# Editing an antibody Fv against the RCK domain of PC1_1686

The binder covers a surface of strands, neighbouring helices and loops on the RCK C-terminal domain of PC1_1686, a putative transport protein from Pectobacterium carotovorum subsp. carotovorum. The site mixes hydrophobic and charged side chains with exposed backbone.

Target sequence: LDADSQRKVYLPVIRAYRVGPELVDWAAGKNLRELGIYRQTGCYIERIRRNGILASPDGDAVLQIGDEIALVGYPDSHSRLNSNFRD

Starting antibody Fv: VH: QVQLVQSGAEVKKPGSSVKVSCKASGYIAKYPVISWVRQAPGQGLEYLGIIILGNGKTNYNEKFKGRVTITADKSTSTAYMELSSLRSEDTAVYYCARPPGMLTLIGEERYVWGQGTMVTVSS VL: DVVMTQSPLSLPVTLGQPASISCRSSQSLRVSDDLSLLYWFQQRPGQSPRRLIYELSNRDSGVPDRFSGSGSGTDFTLKISRVEAEDVGVYYCMQYLQLPYTFGQGTKLEIK

Folding the sequences together gives this model.
Amino acid sequence: LDADSQRKVYLPVIRAYRVGPELVDWAAGKNLRELGIYRQTGCYIERIRRNGILASPDGDAVLQIGDEIALVGYPDSHSRLNSNFRD
Amino acid sequence: QVQLVQSGAEVKKPGSSVKVSCKASGYIAKYPVISWVRQAPGQGLEYLGIIILGNGKTNYNEKFKGRVTITADKSTSTAYMELSSLRSEDTAVYYCARPPGMLTLIGEERYVWGQGTMVTVSS
Amino acid sequence: DVVMTQSPLSLPVTLGQPASISCRSSQSLRVSDDLSLLYWFQQRPGQSPRRLIYELSNRDSGVPDRFSGSGSGTDFTLKISRVEAEDVGVYYCMQYLQLPYTFGQGTKLEIK
């Protein structure tokens, strides 16, 4: 598929996700800078909601179980999100 | 929409091993976590462990560590649980399950169970 | 491991009457003000379990509104406002805060 043709049809979308225990275990205490979430998933973290408080993610943030995160990415990045995590 | 179909009942002797399969409809790589739970006759549910399909990482209940091995074969859309050094108290129905993923889309959360596989360990 | 303790283990109930099942965890399951990582499962005789409640109080699709979940940090309750014949089975609480996930012992609900 032509990447330029796909860009005209597909735009990045934002979706909200719950951070589960498996992700936190996988992350092993690393912050967002260390994890490289965009490189791992093709999605950017736009917002983190914790205890009702919205914050912009920074590289020092550490994801916690139960965080609500808003991810921005193309639809196929979202659809492959969980299967693309690697060590 | 998603079904987990498990292999049939097994009768085993003490000291042997059993390997139970769990086939997902569709592509199993869509299910980033497959878990295994067992239930002895007349008793409660007991968690065995999980596999994270993206990197193959497993996490086992300490009670079964050393005896349980959980694997997946993406080419056949099948996950496996193998329990070794069987004892009579391992007689149980063994379930696979697909819990929510590592990141769960808010507003959608599915928890799917297989039909169960009876494993009987007797002399 | 997080220990989950249910009571009662056996619950005979008259049709149409309410039922209440308690579950306690050895540590808090609360991750935010409105989020606790607790499931409730129902297992009808001869069937696989099915989830009724997730995140403490949210009913799964297709679960009747006579089922409700509530609780705080370490103390949780599943209520059935009016027990029907189809509600016979065993109910389990489960924590999914940390691996390995753990279940309560189960509560067997019977009519009469």
């Amino acid at each position: 598929l032509d990447a330029d043709s796909q860009r005209k049809v597909y735009l990045p979308v934002i979706r909200a996700y719950r951070v589960g225990p498996e992700l936190v275990d996988w992350a092993a205490g690393k912050n967002l800078r260390e994890l490289g979430i965009y490189r791992q998933t093709g999605c950017y973290i736009e917002r983190i909601r914790r205890n009702g408080i919205l914050a912009s993610p920074d590289g020092d943030a550490v994801l916690q179980i139960g965080d609500e995160i808003a991810l921005v990415g193309y639809p196929d990045s979202h659809s492959r999100l969980n299967s693309n995590f690697r060590d | 929409q998603v079904q987990l179909v498990q292999s049939g009942a097994e009768v085993k002797k003490p000291g042997s091993s059993v390997k139970v399969s769990c086939k997902a409809s569709g592509y199993i790589a869509k299910y980033p976590v497959i878990s295994w739970v067992r239930q002895a006759p007349g008793q409660g549910l007991e968690y065995l462990g999980i596999i994270i399909l993206g990197n193959g990482k497993t996490n086992y209940n300490e009670k079964f560590k050393g005896r349980v091995t959980i694997t997946a074969d993406k080419s056949t859309s099948t996950a496996y649980m193998e329990l070794s050094s069987l004892r009579s108290e391992d007689t149980a129905v063994y379930y696979c399950a697909r819990p929510p993923g590592m990141l769960t889309l808010i507003g959608e959360e599915r928890y799917v169970w297989g039909q169960g596989t009876m494993v009987t360990v007797s002399s | 491991d997080v220990v989950m303790t249910q009571s009662p283990l056996s619950l005979p109930v008259t049709l149409g009457q309410p039922a209440s099942i308690s579950c306690r965890s050895s540590q808090s399951l609360r991750v935010s003000d409105d989020l606790s990582l607790l499931y409730w499962f129902q297992q009808r005789p001869g069937q696989s379990p099915r989830r009724l409640i997730y995140e403490l109080s949210n009913r799964d699709s297709g679960v009747p509104d006579r089922f409700s979940g509530s609780g705080s940090g370490t103390d949780f309750t599943l209520k059935i406002s009016r027990v029907e014949a189809e509600d016979v089975g065993v109910y389990y609480c489960m924590q999914y805060l940390q691996l390995p996930y753990t279940f309560g012992q189960g509560t067997k609900l019977e009519i009469k």

Numbering runs sequentially along each chain. Binder residues are marked heavy or light, and unmarked residues belong to the target. All structures and binding effects here come from computation, not experiment. Each round edits the template, the best design so far, and is compared with it.

## Round 1

Light D33K+Y101M scores below the template. Light D33 makes a backbone hydrogen bond with N51, and light Y101 hydrogen-bonds to E22. The edited binder cannot be placed reliably. Methionine lacks the tyrosine hydroxyl, a plausible cost, but the charge reversal may also matter.

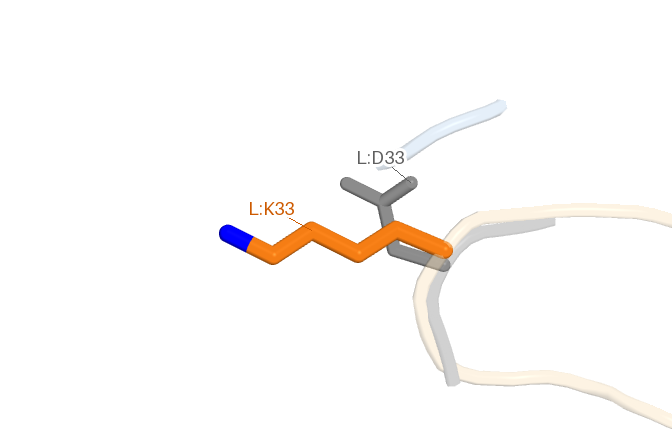
Light D33K, with the old side chain gray and the new one orange; target residues, blue in close-ups, are too distant to appear here. These views use one predicted model apiece and draw its polar contacts as dashes; the discussion ignores those that don't recur across predictions.

## Round 2

Heavy L103W is predicted to be neutral and is not kept. This CDR-H3 leucine sits among Y17, V19, L23, I69, L81 and F85. Tryptophan trades V19 and I69 for L71 and retains a backbone hydrogen bond with N82, while heavy M102 loses its bond to G20. The hydrophobic pocket appears to accept a larger residue without net gain.

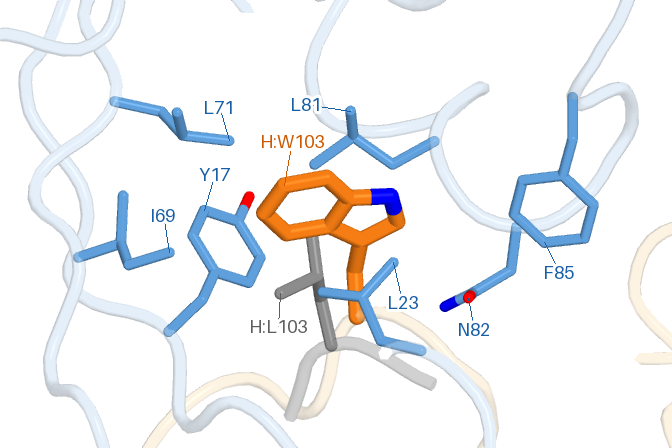
Heavy L103W among Y17, L23, I69, L71, L81, N82 and F85.

## Round 3

Heavy A29R + light Y96L is expected to hurt. Heavy A29, in CDR-H1, has no lasting target contact, and light Y96, in CDR-L3, only grazes P21. The new pose is uncertain, and these sparse contacts do not explain the loss.

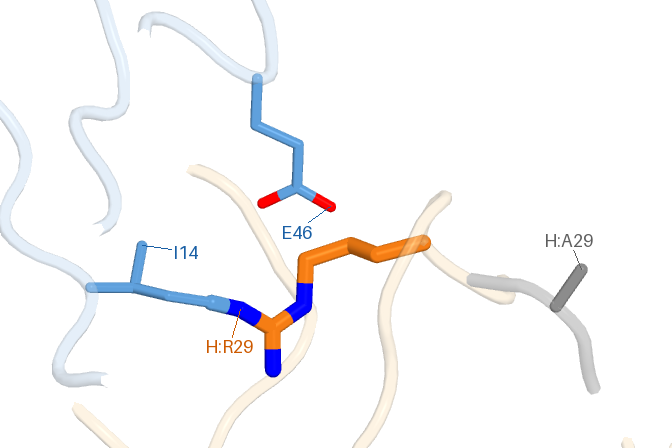
Heavy A29R near I14 and E46, with the old binder overlaid on the new pose.

## Round 4

Heavy M102L+L103I is predicted to be deleterious. Heavy M102 lies against E22, L23, W26 and F85, beside heavy L103 in its pocket. No dependable pose emerges. Both replacements remain hydrophobic, suggesting that shape matters at one or both positions.

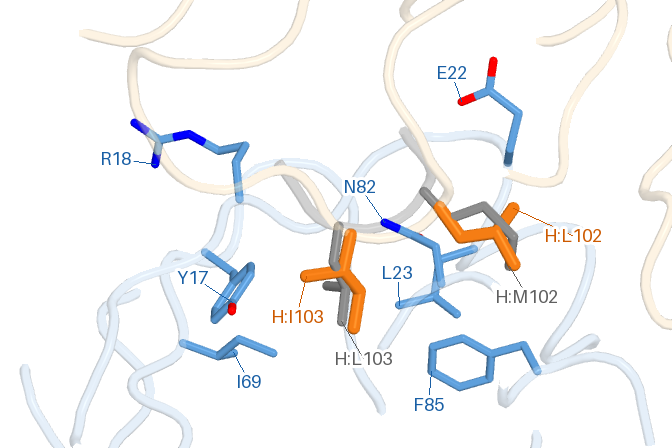
Heavy M102L+L103I with Y17, R18, E22, L23, I69, N82 and F85.

## Round 5

Heavy P32S+I52R scores above the template and replaces it. In CDR-H1, serine gives up the proline's contact with N82. In CDR-H2, arginine hydrogen-bonds to the backbone of E22, a residue that isoleucine only brushed. Light L37 gains packing against P21, and light Y101 against E22. This round alone cannot credit either edit.

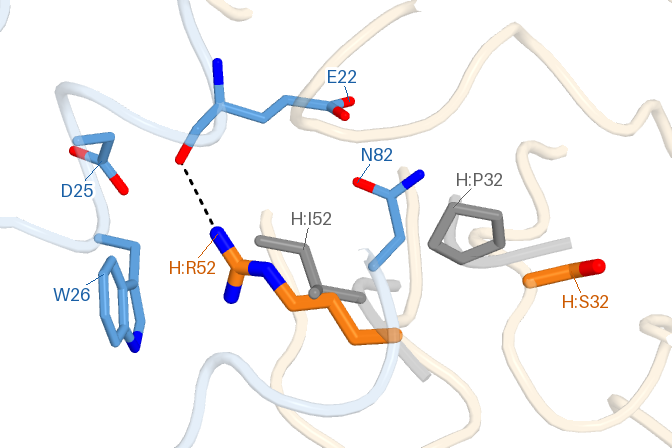
Heavy P32S+I52R with E22, D25, W26 and N82.

## Round 6

The reversion heavy R52I is expected to help and is carried forward. The hydrogen bond to E22 disappears, leaving faint contact with E22 and W26, so that bond may not repay the cost of accommodating arginine. The template now differs from the start only by heavy P32S, which isolates that edit as favorable, although serine shows no direct contact to explain why.

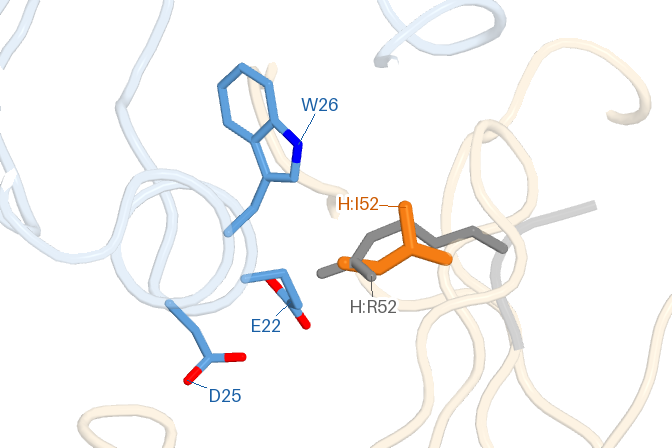
Heavy R52I beside E22, D25 and W26.

## Round 7

Heavy N55Y+L105N scores far below the template. Heavy N55, in CDR-H2, skims W26 and F85, while heavy L105, in CDR-H3, rests on R15 and Y17. The variant has no trustworthy pose; added bulk at the first position or lost nonpolar packing at the second could be responsible.

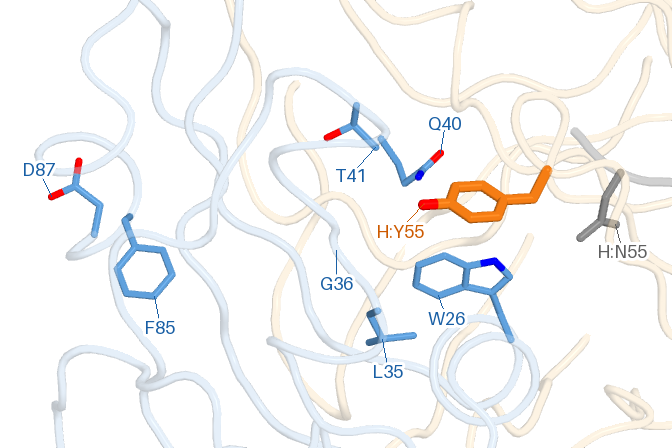
Heavy N55Y with W26, F85, D87 and nearby target residues.

## Round 8

Heavy M102L+T104S is expected to hurt. Leucine keeps the methionine's packing partners, but its backbone hydrogen bond moves from G20 to F85. Serine preserves the threonine's backbone pairing with R18. The binder shifts and heavy L103 loses V19, L23 and I69, which may outweigh new bonds from heavy Y27 to N82 and S83.

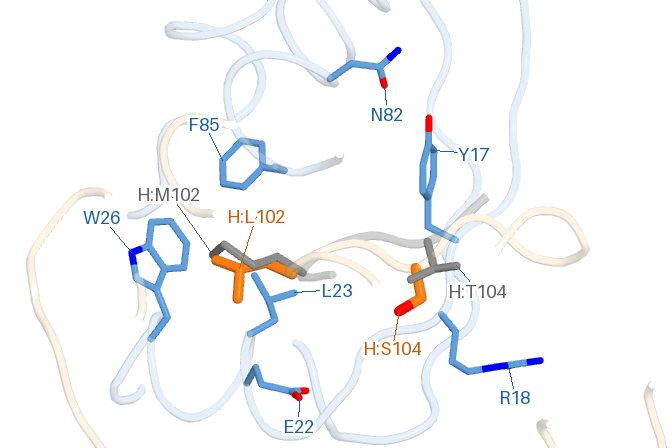
Heavy M102L+T104S with Y17, R18, E22, L23, W26, N82 and F85.

## Round 9

Heavy N55W+N59Y is predicted to be strongly deleterious. Both CDR-H2 asparagines make only marginal contact, heavy N55 with W26 and F85, and heavy N59 with D25. The variant's placement is unresolved. Together with round 7, this hints at little room for an aromatic ring at heavy 55, though neither round isolates that position.

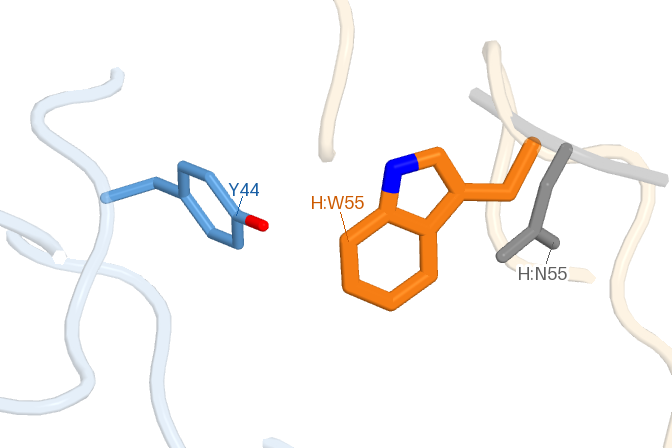
Heavy N55W near Y44, with the old binder overlaid on the new pose.

## Round 10

Heavy E109N+R110I is predicted to be beneficial, and both edits join the template. They remove two charges from CDR-H3 at positions with no persistent target contact before or after. Elsewhere, heavy N59 gains a hydrogen bond to D25. The effect is presumably indirect, perhaps through loop conformation, and cannot be assigned to either edit.

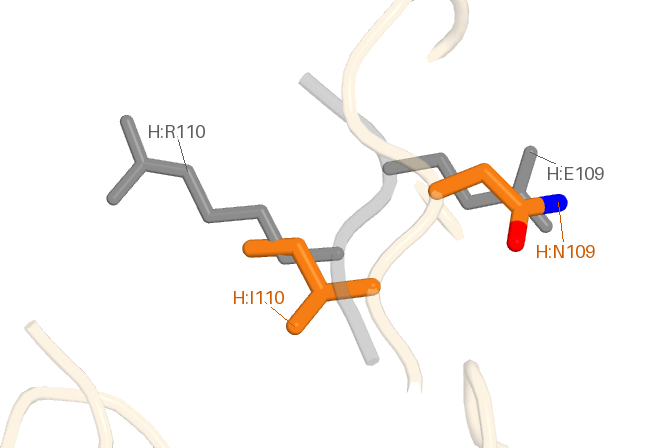
Heavy E109N+R110I, with no target residue near enough to draw.

## Round 11

Heavy Y27L+T104D is expected to hurt considerably. Heavy Y27 has no stable target partner, whereas heavy T104 pairs with the backbone of R18. No reliable pose results. Aspartate might seem suited to a nearby arginine, but it is a poor strand former and could disturb that pairing. The CDR-H1 edit may also contribute.

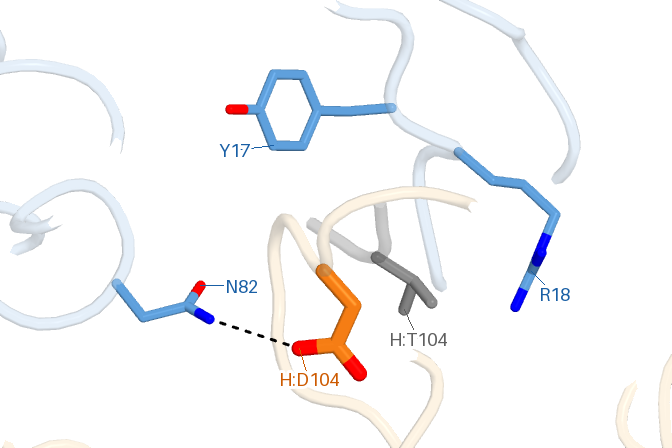
Heavy T104D beside Y17, R18 and N82.

## Round 12

With heavy G101S+L105V, the design scores far below the template. Heavy G101 lies just within reach of G20 and E22, and heavy L105 covers R15 and Y17. The new contacts are uncertain. Serine may restrict the CDR-H3 backbone, or the shorter valine may fail to reach the leucine's partners.

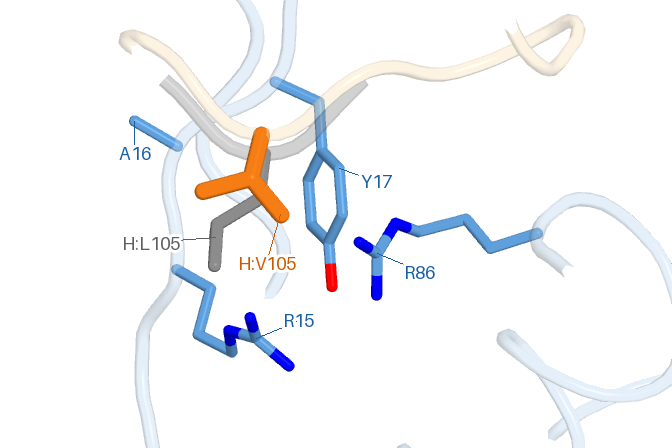
Heavy L105V with R15, A16, Y17 and R86.

## Round 13

Heavy V33R is predicted to be strongly deleterious. In CDR-H1, arginine retains the valine's packing against E22 and adds a salt bridge with D25. However, the binder moves, heavy N59 loses its bond to D25, and light S32 and light D33 lose N51. The long side chain seems to gain its charge pair at the expense of the wider fit.

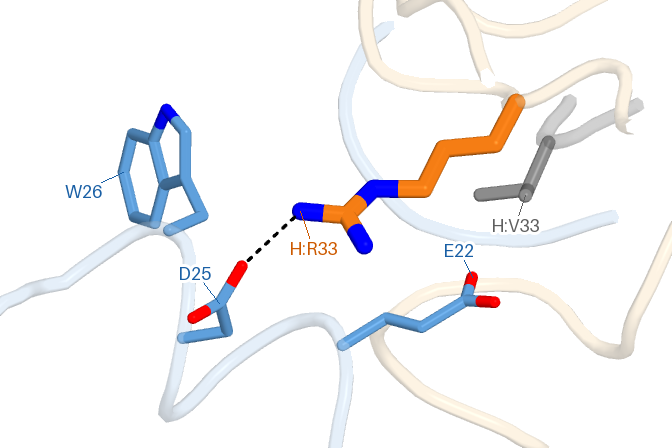
Heavy V33R beside E22, D25 and W26.

## Round 14

Heavy M102L+T104S, now in a design carrying heavy E109N+R110I, again scores below the template. Backbone pairing with G20 and R18 survives this time, but leucine contacts N82 in place of W26, and light E55 loses its salt bridge with R18. The pair is thus disfavored in both settings, with no shared contact loss evident to explain it.

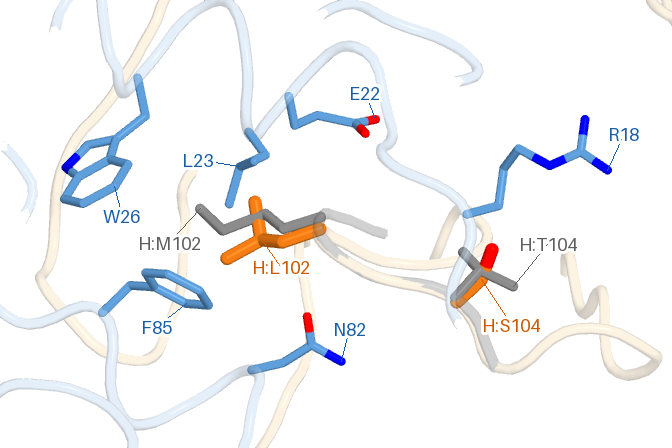
Heavy M102L+T104S with R18, E22, L23, W26, N82 and F85.

## Round 15

Heavy P99H + light Y101R is predicted to be neutral, so the template stands. Histidine, like proline, scarcely reaches E22. Arginine exchanges the tyrosine's P21 packing and E22 hydrogen bond for salt bridges with E22 and D25. Losses elsewhere, including heavy N59 with D25 and heavy L103 with F85, may offset this charge match.

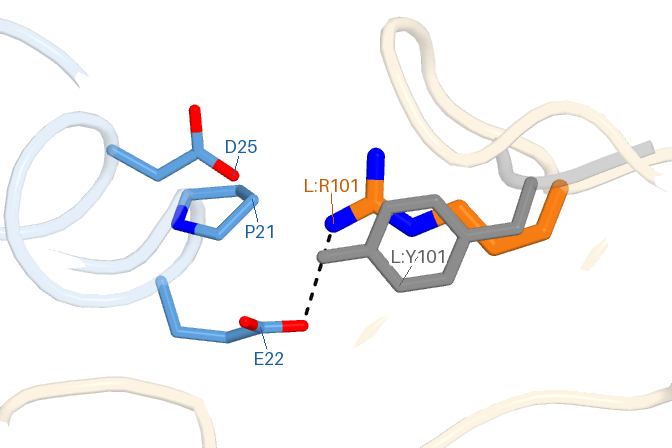
Light Y101R beside P21, E22 and D25.

## Round 16

Heavy I106P + light Y101P scores far below the template. Heavy I106 pairs with the A16 backbone and lies against A16, Y17, R18 and E68, while light Y101 engages P21 and E22. The variant cannot be positioned with confidence. Proline has neither a backbone NH for strand pairing nor a hydroxyl for E22, so either edit could be costly.

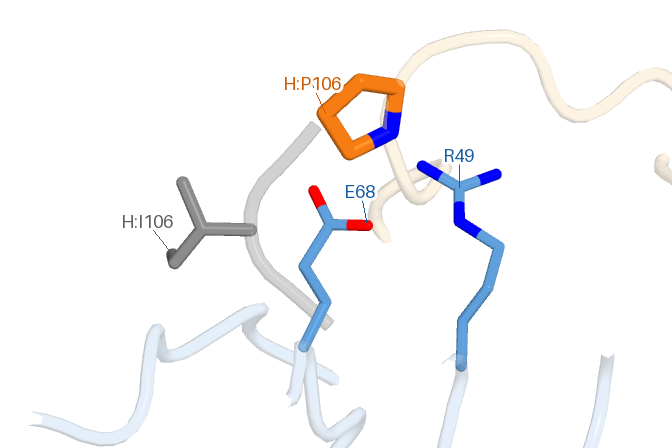
Heavy I106P near R49 and E68, with the old binder overlaid on the new pose.

## Round 17

Heavy T104L is expected to hurt. Leucine keeps the backbone bond with R18 and adds packing against it, but heavy I106 loses E68 and light L35 loses G66. Threonine's compact, β-branched shape may better support this extended stretch of CDR-H3.

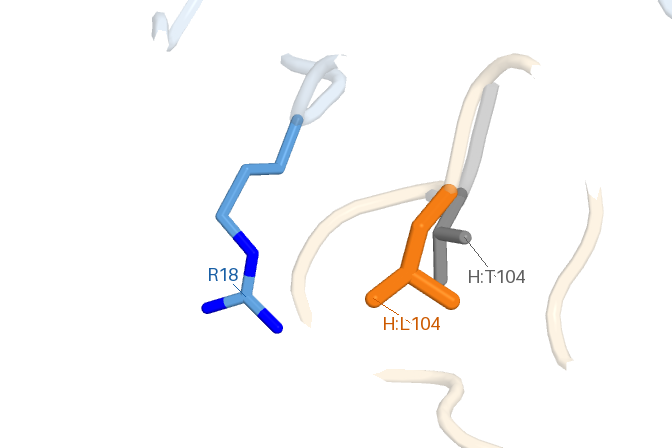
Heavy T104L beside R18.

## Round 18

Heavy Y31S + light Y96T is predicted to be strongly deleterious. In this template, heavy Y31 rests against N82 and S83, and light Y96 contacts P21 and E22, hydrogen-bonding to the latter. The edited complex has no well-defined pose. Both replacements keep a hydroxyl but probably lack the reach and surface of the rings.

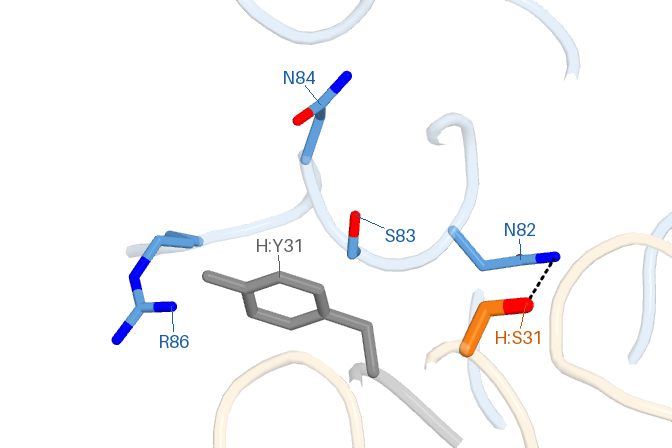
Heavy Y31S with N82, S83, N84 and R86.

## The best design and what the target favors

The best design is the round 10 template, carrying heavy P32S+E109N+R110I. It scores far above the start, and its modelled interface is moderately confident.

Final sequence: VH: QVQLVQSGAEVKKPGSSVKVSCKASGYIAKYSVISWVRQAPGQGLEYLGIIILGNGKTNYNEKFKGRVTITADKSTSTAYMELSSLRSEDTAVYYCARPPGMLTLIGENIYVWGQGTMVTVSS VL: DVVMTQSPLSLPVTLGQPASISCRSSQSLRVSDDLSLLYWFQQRPGQSPRRLIYELSNRDSGVPDRFSGSGSGTDFTLKISRVEAEDVGVYYCMQYLQLPYTFGQGTKLEIK

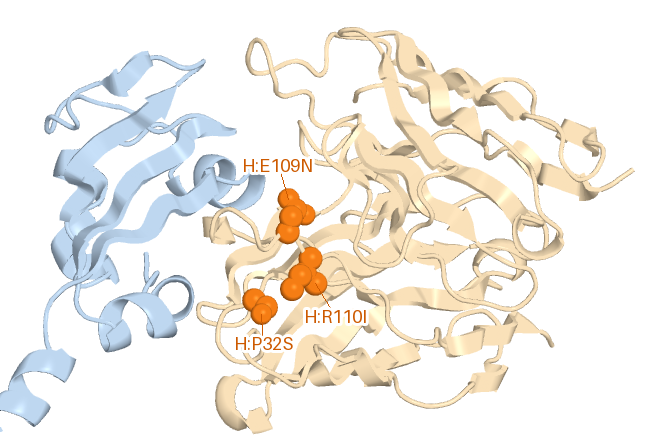
The final complex, with the target pale blue, the binder pale orange and the side chains of heavy P32S+E109N+R110I as orange spheres.

The predictions favor a CDR-H3 that pairs its backbone with G20, R18 and A16 through heavy M102, T104 and I106. Along this stretch they favor methionine at heavy 102 against L23, W26 and F85, leucine or tryptophan in the pocket at heavy 103, threonine at heavy 104, and leucine and isoleucine at heavy 105 and 106 around Y17. Of these, only heavy 103 and 104 are tested singly.

Around this core, the favored design keeps tyrosines at heavy 31 for N82 and S83 and at light 96 and 101 for P21 and E22, with a small nonpolar residue at heavy 33. Polar links join heavy N59 to D25, light E55 to R18 and light D33 to N51.

The predictions argue against arginine at heavy 33 or 52, despite the nearby acids. Paired edits also caution against aromatics at heavy 55, shorter or polar residues at heavy 105, and proline in the paired strand. The retained edits all lie at positions without steady target contact, so the predictions favor preserving the contacting side chains and adjusting the loop residues around them.